An antibody Fv against a DUF1922 domain-containing protein

The starting design is an antibody Fv whose heavy and light variable domains sit together across a helix of the target, a DUF1922 domain-containing protein from a Nitrososphaeria archaeon. All structures and outcomes here are computed, and no effect on binding has been tested by experiment. Numbering runs sequentially along each chain.

Target sequence: MEVKALRREYKIVSCPNCGHLQITFAELSFTCYGCGKKNYVSSKYVLYRSENQEDARAMLLSLKMKKACKL

Starting design: VH: QVQLVQSGAEVKKPGSSVKVSCKASGYTFTSHSINWVRQAPGQGLEWMGWIYPRLGIKYYNPKFKGRVTITADKSTSTAYMELSSLRSEDTAVYYCARSPNWNTFYYWGQGTTVTVSS VL: DIVMTQSPDSLAVSLGERATINCRSSQSLRVDEEDDALEWYQQKPGQPPKLLIYKASTRASGVPDRFSGSGSGTDFTLTISSLQAEDVAVYYCFHNFDLPLTFGGGTKVEIK

Backbone model:
Amino acid sequence: MEVKALRREYKIVSCPNCGHLQITFAELSFTCYGCGKKNYVSSKYVLYRSENQEDARAMLLSLKMKKACKL
Amino acid sequence: QVQLVQSGAEVKKPGSSVKVSCKASGYTFTSHSINWVRQAPGQGLEWMGWIYPRLGIKYYNPKFKGRVTITADKSTSTAYMELSSLRSEDTAVYYCARSPNWNTFYYWGQGTTVTVSS
Amino acid sequence: DIVMTQSPDSLAVSLGERATINCRSSQSLRVDEEDDALEWYQQKPGQPPKLLIYKASTRASGVPDRFSGSGSGTDFTLTISSLQAEDVAVYYCFHNFDLPLTFGGGTKVEIK
């Protein structure tokens, strides 16, 4: 019997309702921590994906910075 | 083992600049971000900015109004923080630190004391 | 900017007793389904800070089991289950959720 390691894909998603940026490793749906709405994981909301959690976190902060500068 | 070794203490006059180095060893330099944090005498910790060399990402705390520049030299595994237009309130210990990430240890440099006085 | 509010400002605890430090963020630090972007640091006089806890509850390597982190969202707690003499320090919470990154004001822990 073989025990398989858990593999995660960390996705940076933009909430279609409020624009909040967050990471999800869910494949089907995510709950926005900005507005509370549940959304399907769709390629049009995904801005970045990586199996490297540190890369995803660094990119999230960078994308939040770019968004803040445009506002 | 991971080490962050900073450049030595500096005494500076108001209006000048200081550049503190942070030499990293014991890990793949580009795979982790380097943060700069300072602590004025008797005060708490204040984040200044960071650089993530793998993706070429950096950010400066806007509190410093463009006075901070953070760079990295991959060939020497060294990060630098430069603070310009020094004021007496910039007197502090300046630390470099490798950012925590979800699967690695976090390490701090020994600190660099910068004294700004006329 | 996310404000990190620690309480109490100082704490005196008898050796072997429990110390509890609270940290509140002005907004949720939840990064994904599992993790909050909240860390705890220990700083002793004349030394750089030392990471104790990351992801709100994960102990850093080499940190004794008496240190534990709990909470999620906006309310977080550092607990020292049985205070030792070497635990006298200032403790800071810190978030890496959004820019700029900020520390709490610190909590000084002393022996009663």
């Amino acid at each position: 019997m073989e025990v398989k390691a858990l593999r995660r894909e960390y996705k940076i998603v933009s909430c279609p309702n409020c624009g909040h940026l967050q990471i999800t490793f869910a494949e089907l749906s995510f709950t926005c921590y900005g507005c509370g709405k549940k959304n399907y994981v769709s390629s049009k909301y995904v801005l970045y994906r990586s199996e490297n959690q540190e890369d995803a976190r660094a990119m999230l902060l960078s994308l939040k910075m770019k968004k803040a500068c445009k506002l | 083992q991971v080490q962050l070794v900073q450049s030595g203490a500096e005494v500076k006059k108001p209006g000048s600049s200081v550049k503190v180095s942070c030499k990293a060893s014991g890990y793949t330099f580009t795979s982790h971000s380097i943060n700069w944090v300072r602590q004025a005498p008797g005060q708490g910790l204040e984040w200044m900015g960071w650089i993530y060399p793998r993706l070429g990402i950096k950010y400066y705390n806007p509190k410093f109004k463009g006075r901070v520049t953070i760079t990295a030299d991959k060939s020497t595994s060294t990060a630098y923080m430069e603070l310009s237009s020094l004021r007496s309130e910039d007197t502090a210990v300046y630390y470099c630190a490798r950012s925590p990430n979800w699967n690695t240890f976090y390490y701090w440099g020994q600190g660099t004391t910068v004294t700004v006085s006329s | 900017d996310i404000v990190m509010t620690q309480s109490p400002d100082s704490l005196a605890v008898s050796l072997g007793e429990r110390a509890t430090i609270n940290c509140r963020s002005s907004q949720s630090l939840r990064v994904d389904e599992e993790d909050d972007a909240l860390e705890w640091y220990q700083q002793k006089p004349g030394q750089p800070p030392k990471l104790l806890i990351y992801k709100a509850s994960t102990r850093a390597s080499g940190v004794p089991d008496r240190f534990s982190g709990s909470g999620s969202g906006t309310d977080f707690t550092l607990t020292i289950s049985s205070l030792q003499a070497e635990d006298v320090a200032v403790y800071y919470c810190f978030h890496n959720f959004d820019l700029p990154l900020t520390f709490g004001g610190g909590t000084k822990v002393e022996i009663k």

Heavy CDR-H2 lies along the target helix from Glu54 to Met65, while CDR-H3 meets its beginning. Light CDR-L3 touches the same helix, and the acidic CDR-L1 reaches across to target Arg8, Ile23, Thr24, Phe25 and Tyr33. Each new design is made from, and compared with, the best so far, called the working design.

The first design combines heavy S31R, R54K and W102R and is, by the model, about as likely to bind as the start. Heavy Trp102 originally rests against target Gln53 and Arg57, heavy Arg54 forms a salt bridge with target Asp55, and heavy Ser31 grazes target Glu54. The variant cannot be placed reliably, so its contacts are unknown, and it is set aside.

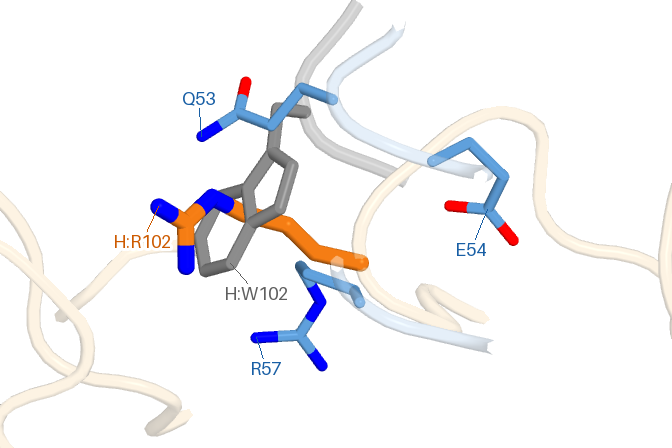
Heavy W102R overlaid on the earlier pose near target Gln53, Glu54 and Arg57, with the old side chain gray, the new orange and the target blue. Each close-up shows one of several predicted models, with close polar atoms joined by dashes; a bond that most other predictions lack is treated as absent in the text.

Pairing heavy R54K with light R30K also leaves the predicted chance of binding about level. Both swaps keep a positive charge, one facing target Asp55 and the other where arginine leans on target Tyr33. The pose is uncertain, leaving open whether the lysines inherit those contacts.

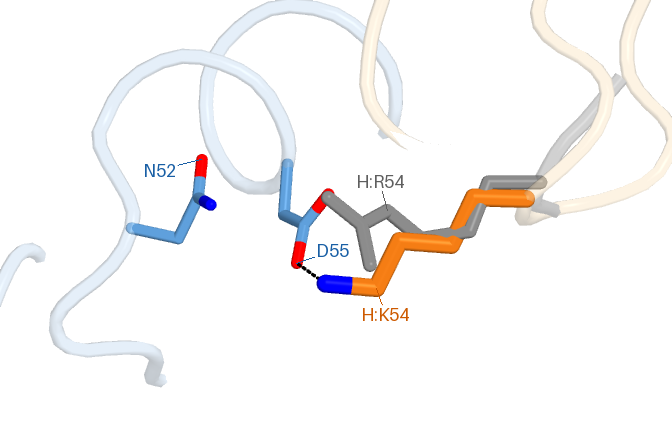
Heavy R54K near target Asn52 and Asp55.

With light R30N and D32T, the model finds binding no more or less likely. Asn30 still touches target Tyr33, and Thr32 keeps the aspartate's contacts with target Ile23, Phe25 and Tyr33, suggesting that neither original charge is essential. Elsewhere, hydrogen bonds to target Ile23 and Gln53 disappear while one to Arg57 forms.

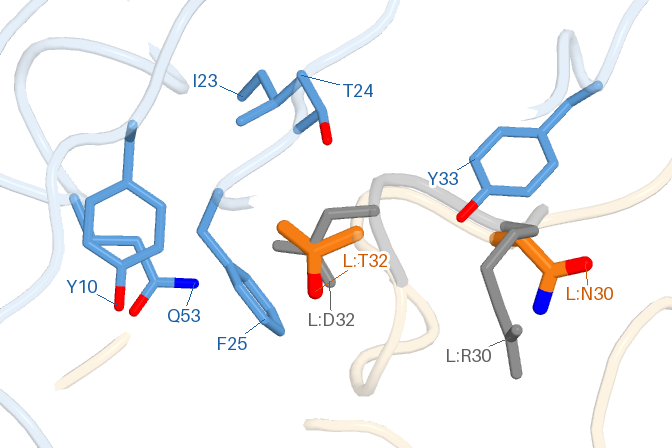
Light D32T and R30N near target Ile23, Phe25 and Tyr33.

Heavy Y59F with light D32N and E33Y makes little difference to the modelled prospect of binding. Heavy Phe59 extends its contact from target Met65 to Leu61 and Ser62. Light Tyr33 gives up the glutamate's hydrogen bonds to target Thr24 and Phe25 for contacts with target Thr31 and Tyr33, while light Asn32 hardly reaches the target and the salt bridge to target Arg8 is lost. Gains and losses may cancel.

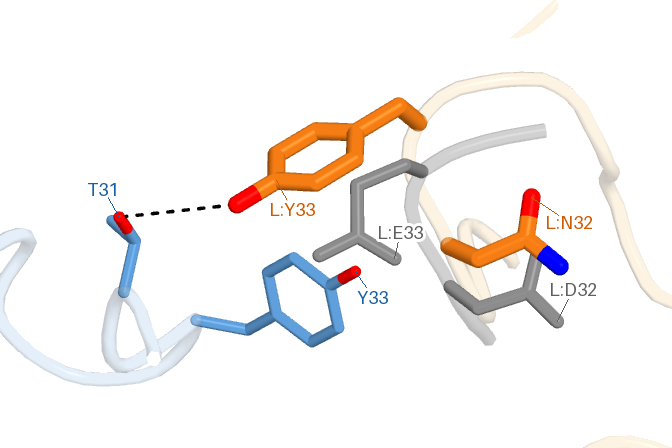
Light E33Y and D32N near target Thr31 and Tyr33, with the old binder overlaid on the new pose.

Heavy S31T and Y59F together are predicted to be about as likely to bind as the start, which remains the working design. The swaps add a methyl group near target Glu54 and remove a hydroxyl from the ring against target Met65. No dependable pose emerges to show their effect.

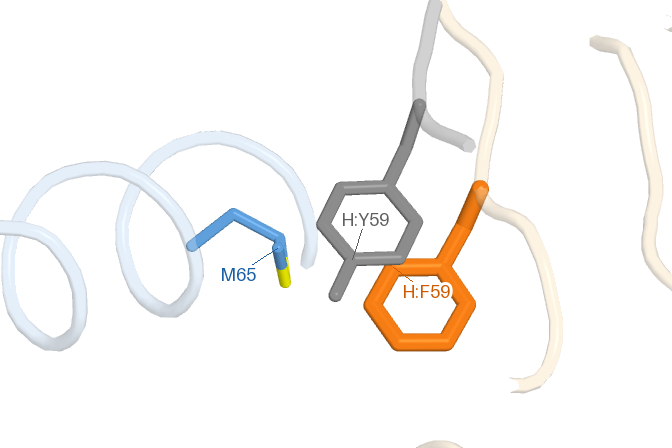
Heavy Y59F beside target Met65.

Heavy R54K with light D32S and E34D is far more likely to bind, by the model. Heavy Lys54 preserves the salt bridge to target Asp55, and the shorter light Asp34 preserves both the bridge to target Arg8 and contact with Phe25. Light Ser32 retains only the contact with target Ile23, while light Asp35 gains a salt bridge to target Arg57. Smaller side chains may let CDR-L1 settle more favorably, although no swap can be credited alone. All three enter the working design.

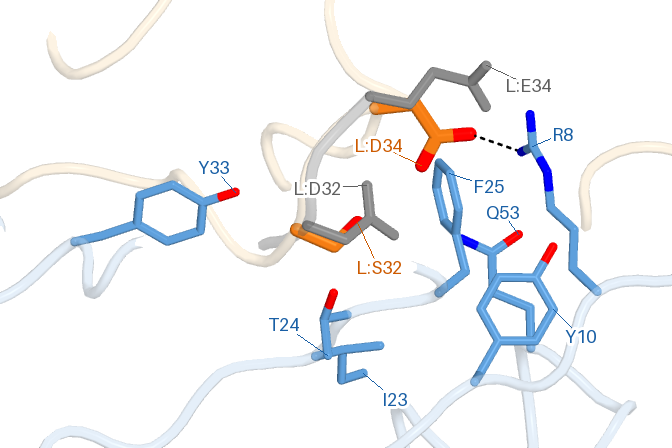
Light D32S and E34D near target Arg8, Ile23 and Phe25.

Heavy W50T with light A37W makes predicted binding much less likely. Threonine replaces a broad ring lying on target Ala58 and Leu61, and tryptophan replaces an alanine that only brushes target Arg57. With no trustworthy pose, a hollow at one site and crowding at the other remain conjectures.

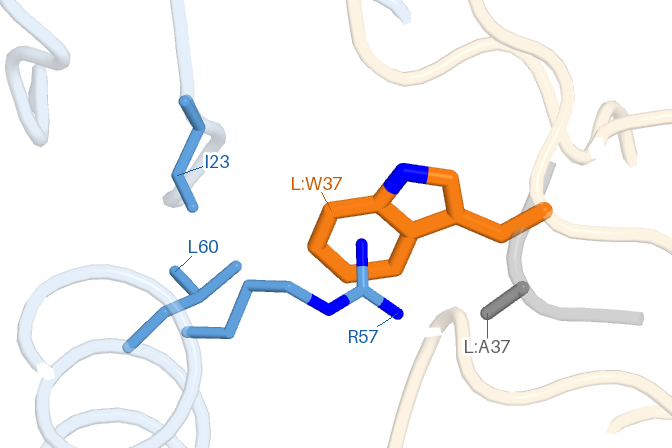
Light A37W near target Ile23, Arg57 and Leu60.

The design carrying heavy Y59M and light D34T is far less likely to bind in the model and has no well-defined placement. It removes an aromatic ring beside target Met65 and the negative charge paired with target Arg8. Threonine cannot form that salt bridge, but either swap could be responsible.

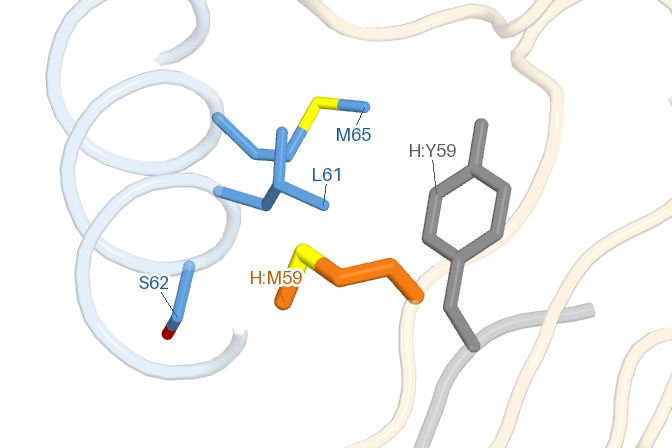
Heavy Y59M near target Leu61, Ser62 and Met65.

For heavy S99E with light D34I, the computed likelihood of binding falls steeply. Heavy Ser99 hydrogen-bonds to target Glu54 in the working design, so a glutamate here could bring like charges together. Isoleucine, meanwhile, offers target Arg8 no charge. Both explanations are inferences, since the variant's pose is unresolved.

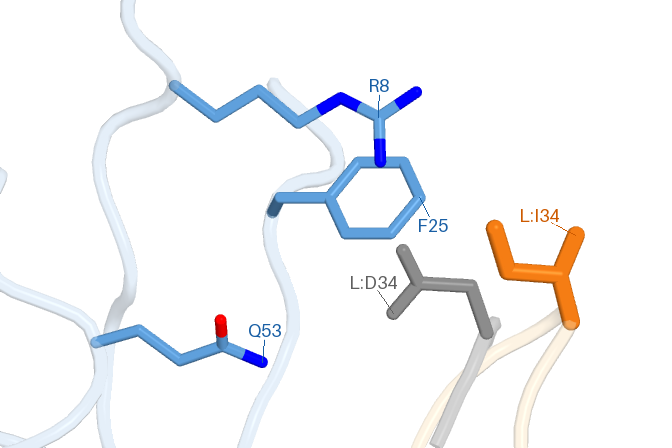
Light D34I near target Arg8, Phe25 and Gln53.

Light V31D and S32D give a design much less likely to bind, by the model. Both original residues touch target Ile23, and Val31 also forms a backbone-to-backbone hydrogen bond with it. Two carboxylates would plausibly suit this nonpolar neighbor poorly, though the model cannot settle on a pose.

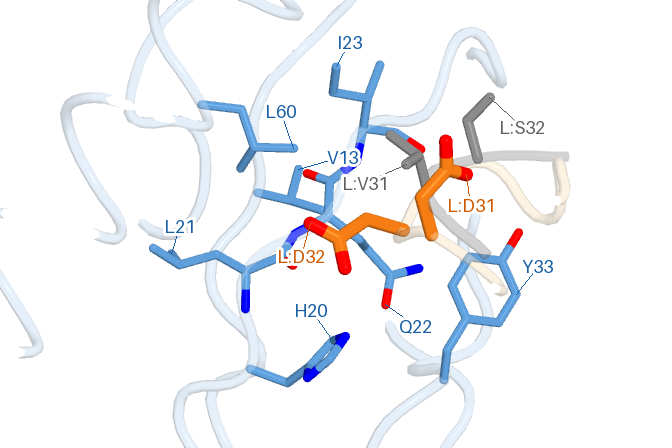
Light S32D and V31D overlaid on the earlier pose near target Ile23, Tyr33 and Leu60.

Combining light V31N with D34E sharply lowers the predicted chance of binding. Asparagine puts a polar amide where valine meets target Ile23 and Arg57, and no reliable pose results. Glutamate bridges to target Arg8 in the starting design, which casts suspicion on the loss of valine, but its extra length may also matter. The working design is unchanged.

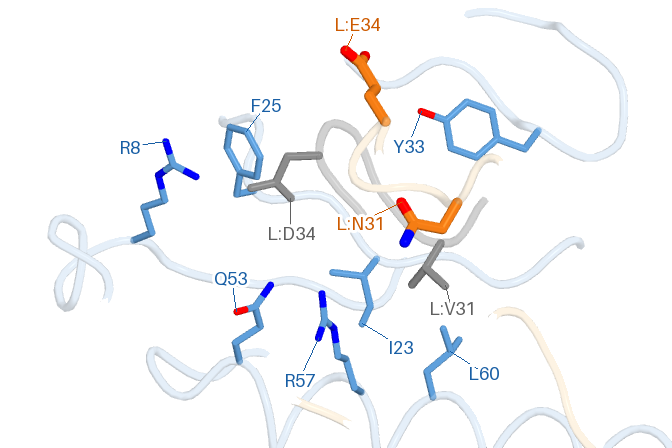
Light V31N and D34E near target Arg8, Ile23, Phe25 and Arg57.

Heavy I57L with light L99F is more likely to bind, by the model. Heavy Leu57 adds target Ala58 to the isoleucine's contact with Ser62, light Phe99 takes over the contact with target Leu61, and light Asp98 now meets target Lys64. The pair may fit the helix's largely nonpolar face more closely, and both swaps are carried forward.

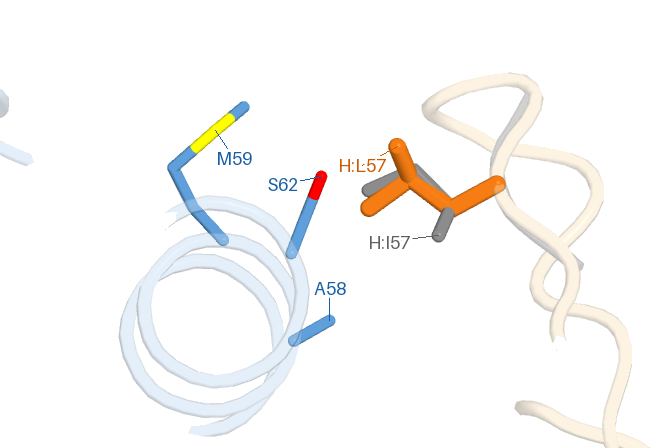
Heavy I57L near target Ala58, Met59 and Ser62.

Heavy W102Y and T104A raise the modelled likelihood of binding. Whereas the tryptophan in the working design touches only target Gln53, tyrosine reaches Glu54 and Arg57 too, and light Phe97 gains contact with target Lys64. Neither residue at heavy position 104 consistently touches the target, so any contribution is presumably indirect. The two swaps, whose effects cannot be separated, join the working design.

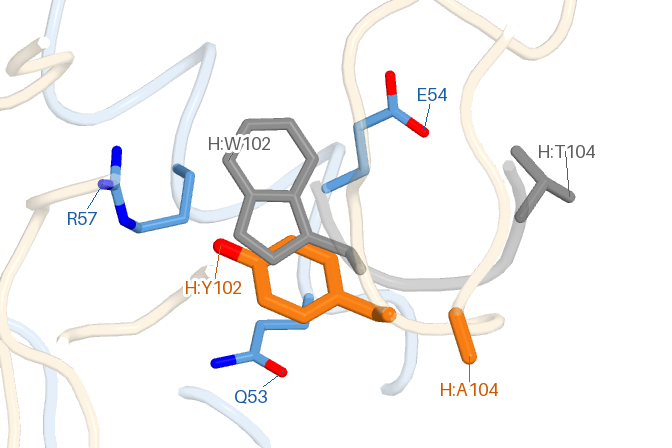
Heavy W102Y and T104A near target Gln53, Glu54 and Arg57.

After heavy I34L and N101S, the design is about as likely to bind as before, by the model. Heavy position 34 makes no lasting target contact, and serine, like asparagine, only skims target Glu54. Heavy Tyr102 gains a hydrogen bond to target Arg57 while light Phe97 loses its side contact with target Lys64. Neither swap is kept.

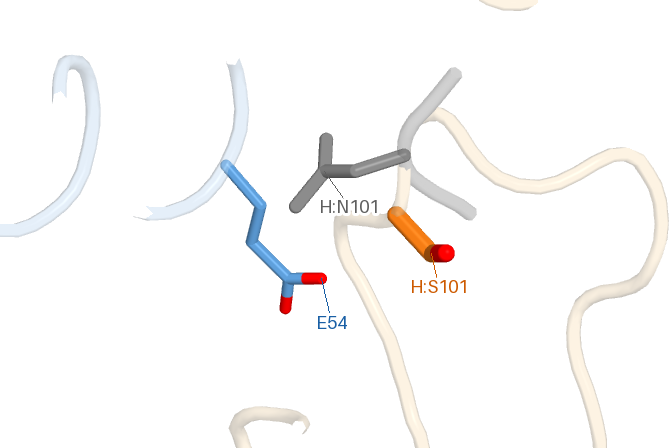
Heavy N101S beside target Glu54.

Light R30F, D34N and F97M together are predicted to be far less likely to bind. Phe30 still meets target Tyr33, but neutral Asn34 loses both target Arg8 and Phe25, and Met97 only grazes the Lys64 that phenylalanine touches and hydrogen-bonds through its backbone. Neighboring light residues lose contacts with target Ile23 and Thr24. A new salt bridge from light Asp98 to target Lys64 apparently cannot offset this loosening.

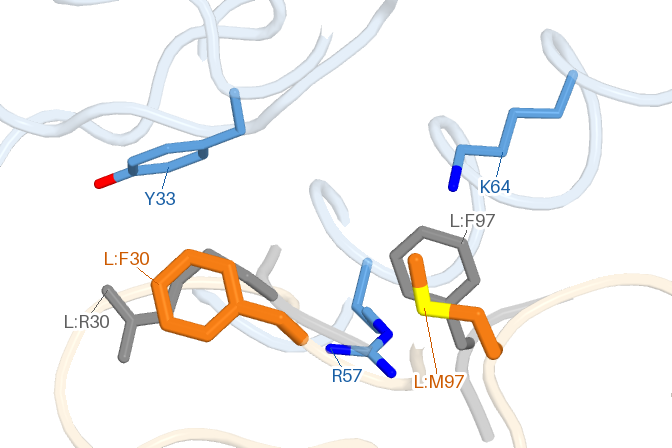
Light F97M and R30F near target Tyr33, Arg57 and Lys64.

Light R30K with D98E leaves the computed chance of binding essentially unchanged. Lysine maintains contact with target Tyr33, and light Ser32 gains a backbone hydrogen bond to it. Glutamate touches target Lys64 more faintly than aspartate does, so its added length brings no evident benefit, and the working design stands.

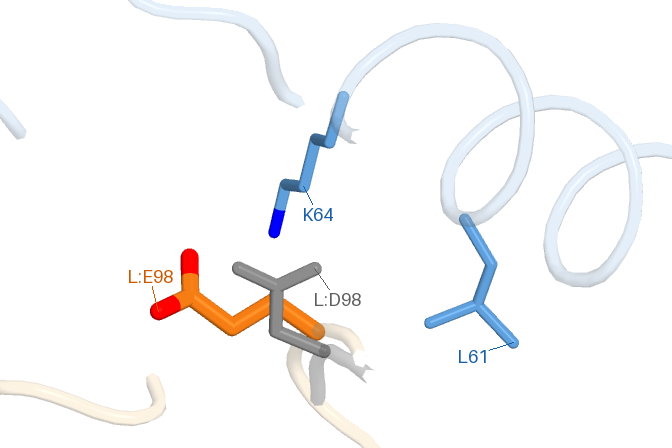
Light D98E near target Leu61 and Lys64.

Heavy N101R with light V31F and F99M is much less likely to bind, according to the model. Heavy Arg101 remains marginal beside target Glu54, and light Met99 keeps contact with target Leu61. Light Phe31 reaches further, to target Leu60 and Leu61, but loses valine's backbone bond to Ile23. Hydrogen bonds to target Gln53 and Glu54 also disappear, perhaps because the bulky ring shifts the interface.

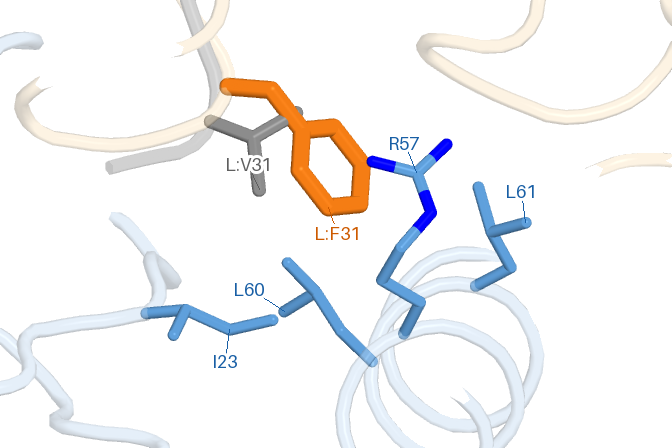
Light V31F near target Ile23, Arg57, Leu60 and Leu61.

Heavy Y102V with light V31I is neither more nor less likely to bind, by the model, and is not adopted. Light Ile31 preserves the backbone bond to target Ile23 and trades contact with Arg57 for Leu60. Heavy Val102 touches only target Gln53, and light Asn96 loses a backbone bond to target Arg57. The level outcome suggests that tyrosine's wider reach is not essential.

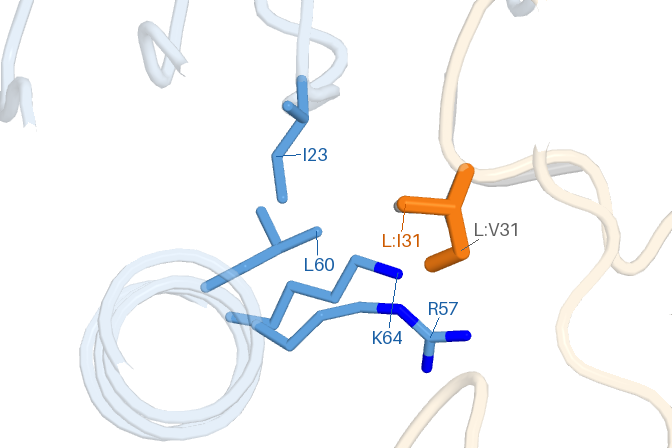
Light V31I near target Ile23, Arg57, Leu60 and Lys64.

The best design overall carries heavy R54K, I57L, W102Y and T104A with light D32S, E34D and L99F. It has a confidently modelled interface and is predicted to be far more likely to bind than the start.

Final design: VH: QVQLVQSGAEVKKPGSSVKVSCKASGYTFTSHSINWVRQAPGQGLEWMGWIYPKLGLKYYNPKFKGRVTITADKSTSTAYMELSSLRSEDTAVYYCARSPNYNAFYYWGQGTTVTVSS VL: DIVMTQSPDSLAVSLGERATINCRSSQSLRVSEDDDALEWYQQKPGQPPKLLIYKASTRASGVPDRFSGSGSGTDFTLTISSLQAEDVAVYYCFHNFDFPLTFGGGTKVEIK

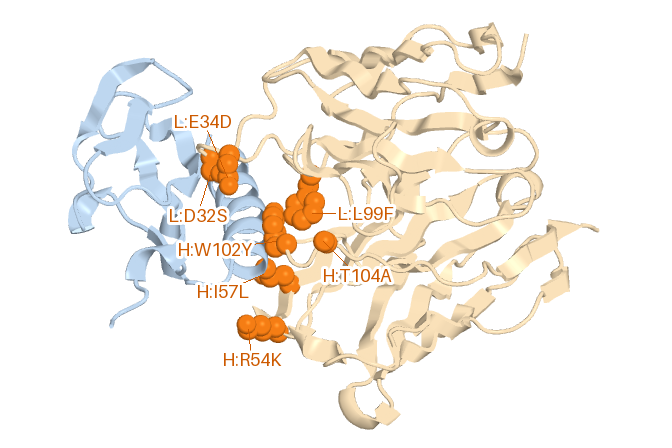
The final complex, with the target pale blue, the binder pale orange and the changed side chains as orange spheres.

The predictions favor a binder that holds both the target's helix and the strand around Ile23. At the strand, they favor a compact, branched nonpolar residue at light 31, valine or isoleucine, with its backbone bonded to target Ile23. Beside it sit a small serine at light 32, a glutamate at light 33 bonding to target Thr24, and aspartates at light 34 and 35 pairing with target Arg8 and Arg57.

Along the helix, the favored arrangement places a positive charge at heavy 54 against target Asp55 and neutral hydrogen-bonding groups around target Glu54. Aromatic or aliphatic side chains at heavy 50, 52, 57 and 59 and light 97 and 99 cover the face from target Ala58 to Met65. Light 30 and heavy 102 appear more tolerant. Although swaps are only tested in combination, the predictions argue against polar or bulky residues at light 31, neutral ones at light 34, an acid at heavy 99, and shrinking heavy 50 while enlarging light 37.